Interface edits in a minibinder against a DUF3263 protein

The starting design was a helical minibinder of 89 residues, modeled against a DUF3263 domain-containing protein from Ilumatobacteraceae. All structures here were computed, and every effect on binding should be read as a prediction drawn from them rather than a measurement.

Target: MLSERHAAMLDFERSWWSNEEPRDQVVRARFQCSPENYQAELAAVLDDPAAMEHDPLVVRRLKRLRLRARQARIDGNVSAGSGEGVQA

Starting design: SKHAEKVREIVSKLKEASADEVKKAMEEAKGVLSGLPPEVVAKNKDLVIENFKDVIELKEEDKPSLSGTIKEAIKEIKQLLLFIVKKSQ

Here is the predicted structure of the unmutated complex.
Amino acid sequence: MLSERHAAMLDFERSWWSNEEPRDQVVRARFQCSPENYQAELAAVLDDPAAMEHDPLVVRRLKRLRLRARQARIDGNVSAGSGEGVQA
Amino acid sequence: SKHAEKVREIVSKLKEASADEVKKAMEEAKGVLSGLPPEVVAKNKDLVIENFKDVIELKEEDKPSLSGTIKEAIKEIKQLLLFIVKKSQ
């Protein structure tokens, strides 16, 4: 169900912290696409039920981060308090 | 090392810990990281926090079907923290 490419993307997301090369450089070399296109494809992968079956841990984490980023944009329109932008 | 011993102690408690106890363990882990060179810690600190949040989230759901996923999340916390300690030596 999940393609080999999409499975490899999820495996990369779970383990990239141990990689010494810059993330964007690895994305271009391994996945043969721009970092922007990679992120769009990854976003679609997260919504595929087969992704949750492949690696529920990384899929849950990435969905949490996506939700947080969406909420931060909404809160930026509603209030200015002590919101903290942290580059990840 | 003393930092590695502290990491193993923190991680050993996570399997049986409640979500609230995992939150406390996260703060203990941040304390261990504060004693390490900032340039090593800054690169990985957010990932450490996200790894602990993985476990907190899973324990808050409190479903038996998630036990394998929790085990994997705890294993990843251990691997990441020990990696950071090793890089700091």

Binder helices 3 and 4 lay across a helical, arginine-rich face of the target. Binder E50, D54, E57, E61, E72 and E76 formed salt bridges among target R14, R60, R61, R64 and R68. Binder L47, Q79, L80 and F83 packed against target W17, while D54, T69 and A73 met target L57. Each variant was built on and compared with the template, the best design up to that point, initially the starting design.

1. L58V/E72H sharply decreased predicted affinity. Binder L58 had packed against target R60, and E72 had paired with target R14. Valine has less reach and histidine is mostly neutral, so both contacts may have suffered, although the variant could not be placed reliably on the target.

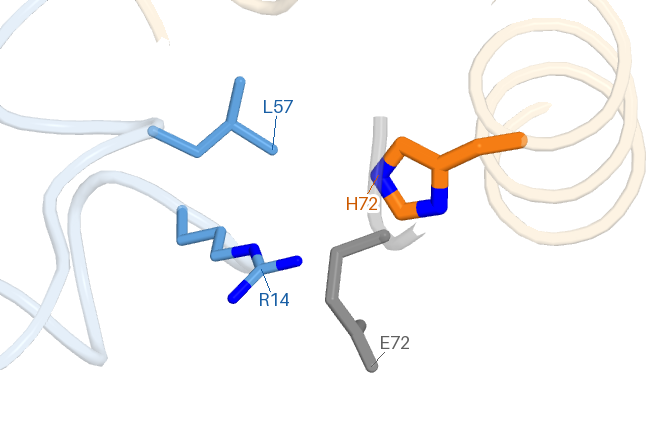
E72H near target R14 and L57, overlaid on the template pose, with the old side chain gray, the new one orange and target residues blue. Each close-up shows one of several predicted models, with close polar atoms joined by dashes; a bond that most other predictions lack is treated as absent in the text.

2. D54L/F83G was predicted to impair binding severely. Binder D54 had formed salt bridges with target R61 and R64, and F83 had covered target W17 and S18. No dependable complex emerged. Leucine cannot hydrogen-bond to arginine through its side chain, and glycine offers no ring for packing; either could have been costly.

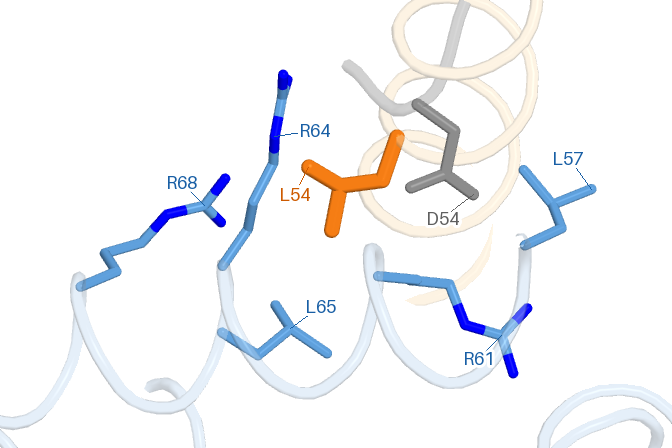
D54L with target L57, R61 and R64.

3. With E72D/L80W, predicted affinity fell steeply. The shorter binder D72 only grazed target R14 and L57, losing the salt bridge, while W80 still packed against target W17. Elsewhere, binder E50 lost its backbone hydrogen bond to target R64 and its packing on L65, and D54 stopped packing on target R61. The bulkier tryptophan may have shifted the helices, but its effect was not isolated.

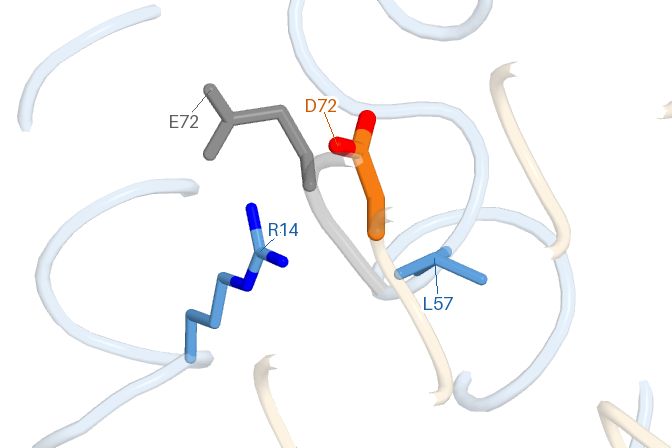
E72D with target R14 and L57.

4. A73G/E76Y caused a large decrease in predicted affinity. Binder A73 had rested on target L57, and E76 had bridged target R14 and R61. The new binding mode was uncertain. Glycine removes a packing methyl group and tends to loosen helices, and tyrosine may have been too bulky between the arginines.

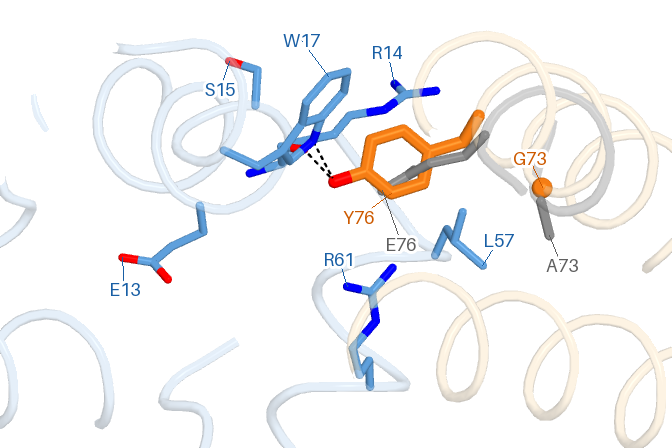
E76Y and A73G with target R14, W17, L57 and R61.

5. D54T/E57L was predicted to weaken binding greatly and gave no credible pose. Both original binder residues had formed salt bridges with target R64. A short, branched threonine and a nonpolar leucine plausibly left that arginine poorly partnered.

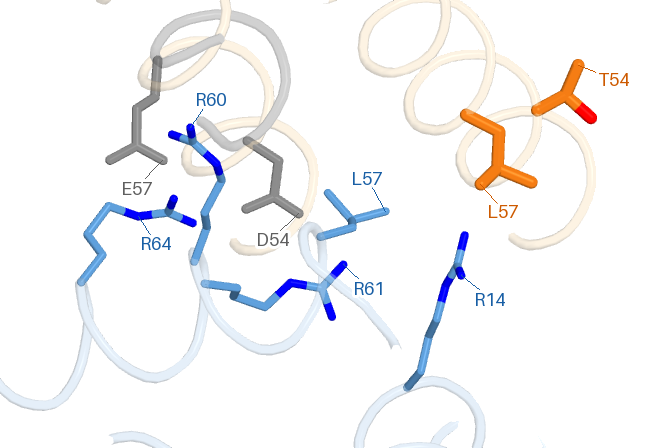
D54T and E57L near target R60, R61 and R64, overlaid on the template pose.

6. Predicted affinity dropped sharply for D54K/Q79M/K87F. In the template, binder Q79 packed against target W17, and K87 paired with target E20. The variant's position was unresolved, but lysine at 54 would put a positive charge beside target R61 and R64, and phenylalanine at 87 could not keep the salt bridge.

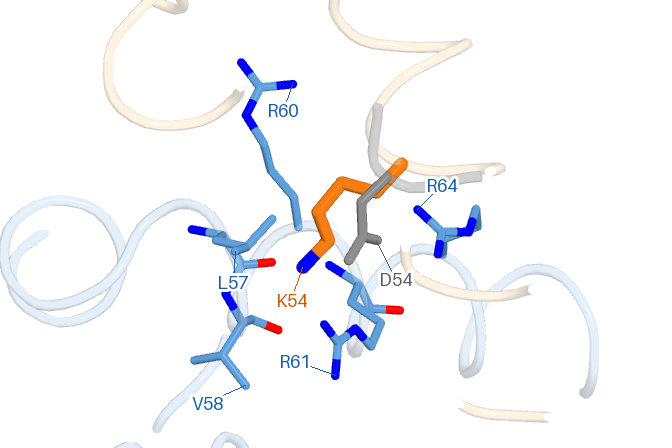
D54K near target L57, R61 and R64, overlaid on the template pose.

7. N44V/D54K/E76Q was also predicted to impair binding severely. Binder N44 had only brushed target W17, whereas D54 and E76 had both paired with target R61. Repulsion from K54 was again a plausible cause, though three edits and an unreliable model allowed no firm assignment.

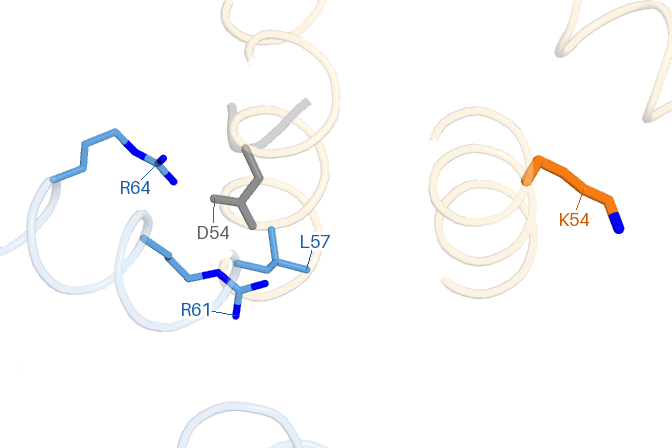
D54K near target L57, R61 and R64, overlaid on the template pose.

8. K53L/T69I lowered predicted affinity substantially. Binder K53 had sat near the like-charged target R68, and T69 had packed against target L57. Removing a repulsion and adding nonpolar surface might both seem helpful, so the old contacts did not explain the result, and no trustworthy new ones were available.

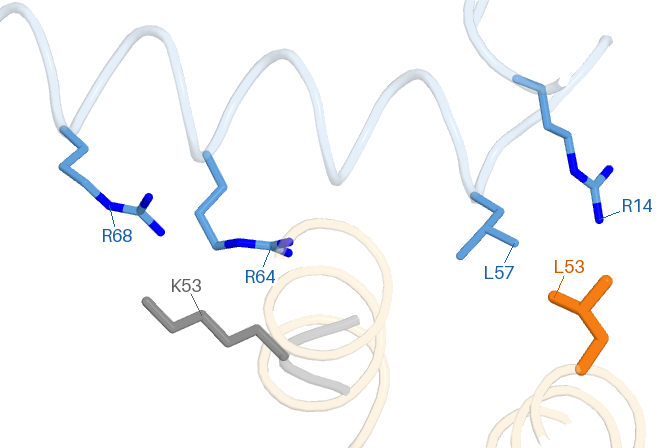
K53L near target R64 and R68, overlaid on the template pose.

9. For D46N/E61K/E72D, the predicted loss of affinity was large, with no well-defined complex. Binder D46 had made no stable target contact. E61K reversed the charge facing target R60, probably turning attraction into repulsion, and E72D repeated the shortening seen in variant 3.

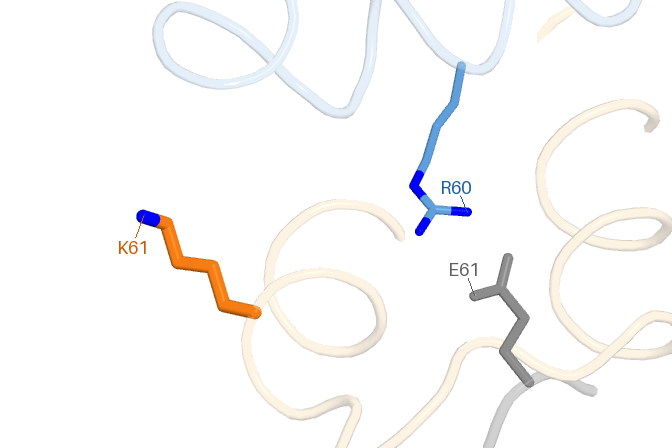
E61K near target R60, overlaid on the template pose.

10. D54E/A73F was predicted to impair binding strongly. Glutamate preserved the charge facing target R61 and R64 but lengthened the side chain, while phenylalanine added a ring where binder A73 had met target L57. Crowding was a reasonable inference, though the pose was too uncertain to show it.

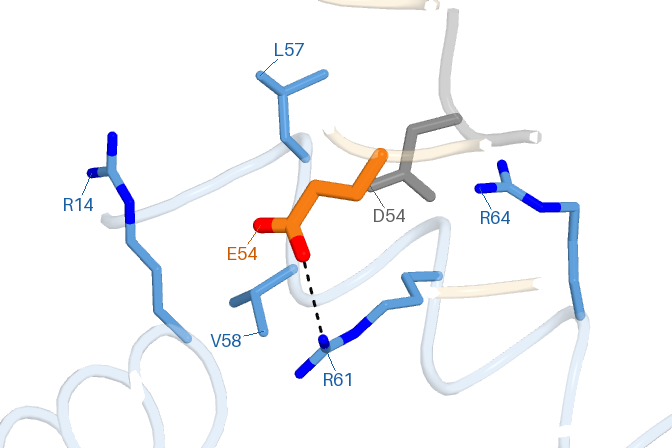
D54E with target L57, R61 and R64.

11. G31K/S34G/D54N greatly decreased predicted affinity. Binder G31 and S34, in helix 2, had no persistent target contacts. Asparagine at 54 gave up the salt bridges to target R61 and R64 but could still form hydrogen bonds. Without a reliable pose, this change could not be separated from possible effects of the other two on the binder's fold.

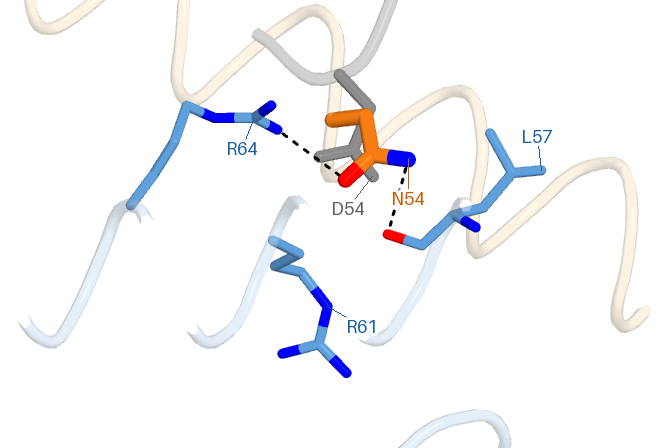
D54N with target L57, R61 and R64.

12. With E61Q/L66R/A73V, binding was predicted to be much weaker, and the arrangement was indeterminate. Binder E61 had paired with target R60, which L66 lightly touched. Neutralizing the acid and adding an arginine nearby probably disfavored that contact, and valine at 73 may have crowded target L57.

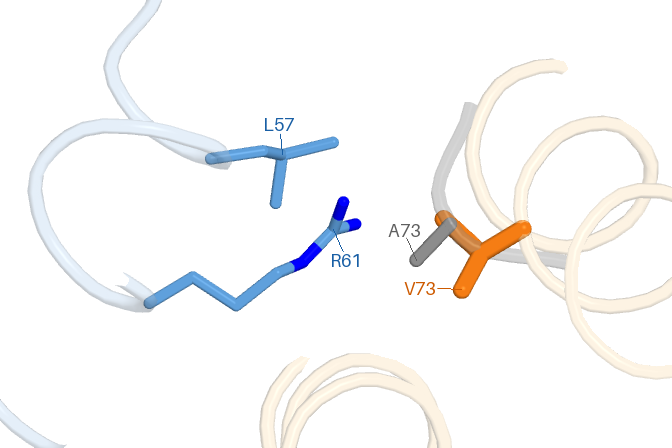
A73V with target L57 and R61.

13. Predicted affinity decreased steeply with K53D/L58D. Aspartate at binder position 53 might have complemented target R68, but the one at 58 replaced a leucine that had packed against target R60. No convincing complex formed. The result suggested that adding acids near arginines was not sufficient, particularly at the expense of nonpolar packing.

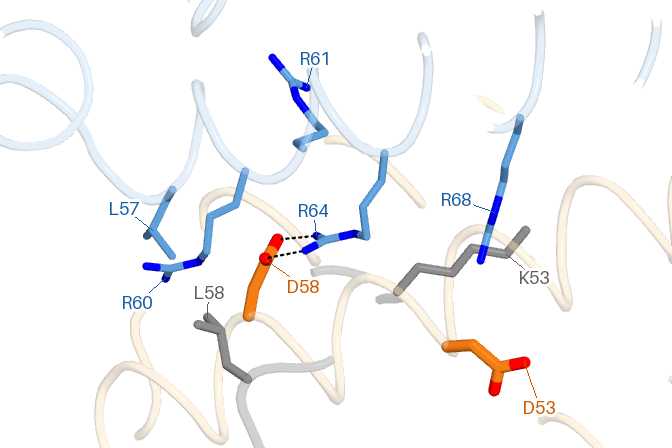
L58D and K53D with target R60, R64 and R68.

14. E50Q/F83M was predicted to impair binding heavily and left the pose in doubt. Binder E50 had formed salt bridges with target R64 and R68, which glutamine cannot do. Methionine at 83 remained nonpolar but lacked the flat ring that had met target W17. Either loss could have contributed.

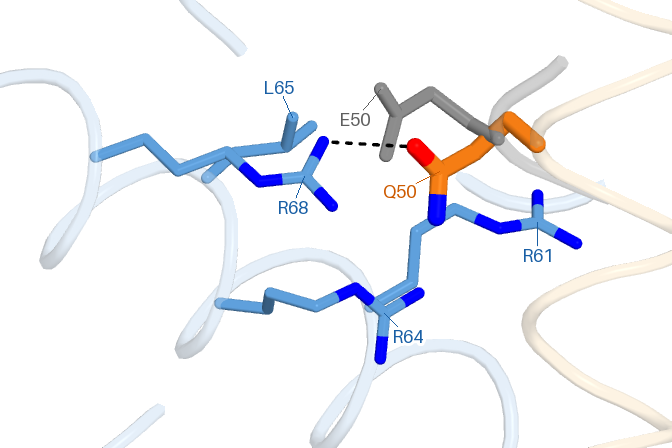
E50Q with target R64, L65 and R68.

15. N51W/D54W brought a large fall in predicted affinity. Binder N51 had hydrogen-bonded to target R61, and D54, one turn away, had paired with the same arginine. Two adjacent indoles may have been too large for this space, although the model gave no secure placement.

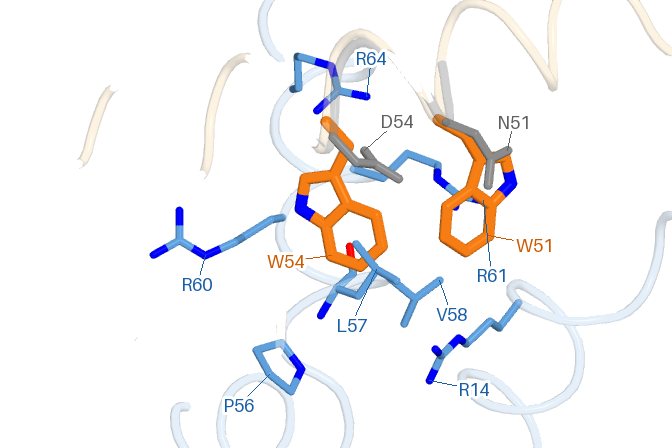
D54W and N51W near target L57, R61 and R64, overlaid on the template pose.

16. D54G/A73G was predicted to reduce affinity greatly, again without a reliable complex. Both binder side chains had packed against target L57, and D54 had also engaged target R61 and R64. Glycines would remove those contacts and might destabilize both interface helices.

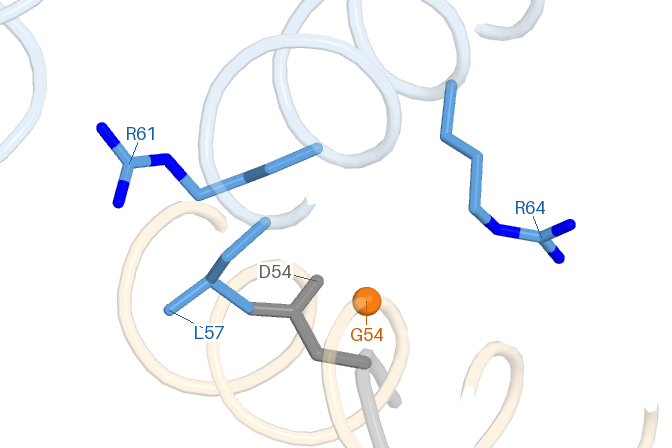
D54G with target L57, R61 and R64.

17. K15P/N51Y/D54N increased predicted affinity. Binder Y51 traded the hydrogen bond to target R61 for packing against it, and reached far enough to hydrogen-bond to target W17 and the R14 backbone. N54 replaced its salt bridges with hydrogen bonds to target R64 and the L57 backbone. Binder L47, K53 and E72 gained packing on target R61, R64 and L57, respectively, while E76 lost its bridge to R61. Position 15, in helix 1, had no lasting target contact before or after.

The tyrosine's combination of ring and hydroxyl plausibly tied the two parts of the site together, but no edit was tested alone. D54N had also appeared in variant 11, so its outcome depended on the accompanying edits. All three edits were carried into the new template.

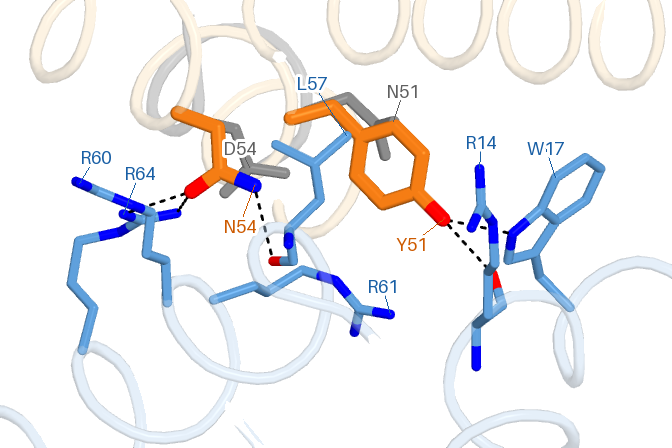
D54N and N51Y with target R14, W17, L57, R61 and R64.

18. T69L/E76Q was predicted to improve binding over that template. Binder L69 kept the contact with target L57 and extended it to P56, suggesting better coverage of this nonpolar patch. E76 had paired with target R14 and packed on L57, but also lay near the like-charged target D55; Q76 made only glancing contact with R14 and L57. Relief of that repulsion may have offset the lost bridge, although the two edits were not separated. Both were retained.

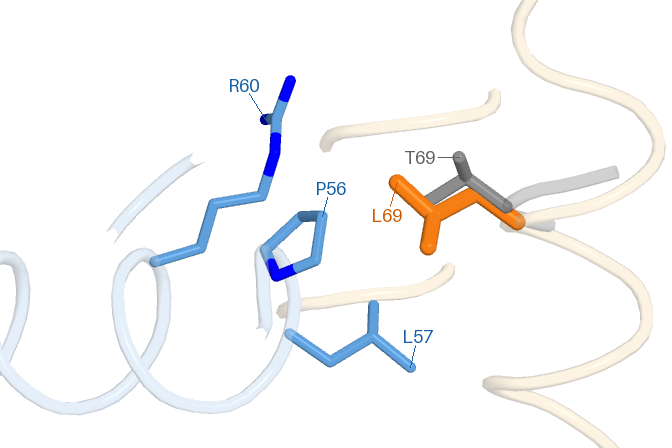
T69L with target P56, L57 and R60.

The best design overall was variant 18, carrying K15P/N51Y/D54N/T69L/E76Q. Its interface was modeled with confidence, and its predicted affinity was far higher than that of the starting design.

Final design: SKHAEKVREIVSKLPEASADEVKKAMEEAKGVLSGLPPEVVAKNKDLVIEYFKNVIELKEEDKPSLSGLIKEAIKQIKQLLLFIVKKSQ

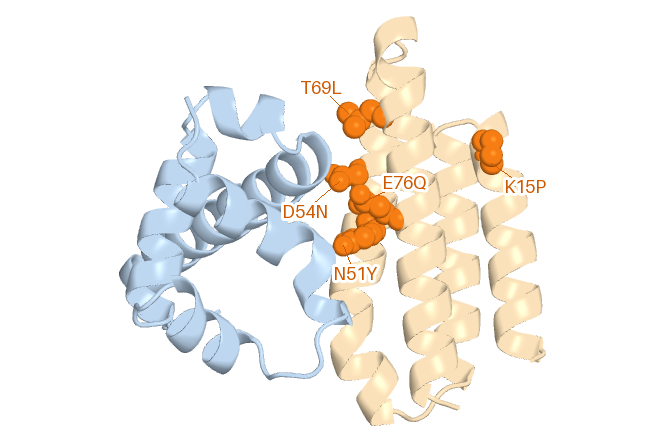
The final complex, with the target pale blue, the binder pale orange and side chains that differ from the start as orange spheres.

For this target, the predictions favored nonpolar packing framed by well-placed acids. Binder L47, L80 and F83 covered target W17; leucine at 69 and a small alanine at 73 met the target's P56–L57 patch; and L58 packed on target R60. Binder glutamates at 50, 57 and 61 supplied salt bridges to target R60, R64 and R68. At the center, the favored pairing was a tyrosine at 51, able both to pack and to hydrogen-bond, and a compact polar asparagine at 54. Negative charge was not required at 54 or 76 in that setting.

The predictions disfavored variants with new positive charges facing the arginines, bulky or nonpolar residues at 54, anything tried in place of alanine at 73, or glycine at packing positions. Because every variant combined edits, these preferences remain inferences about individual positions.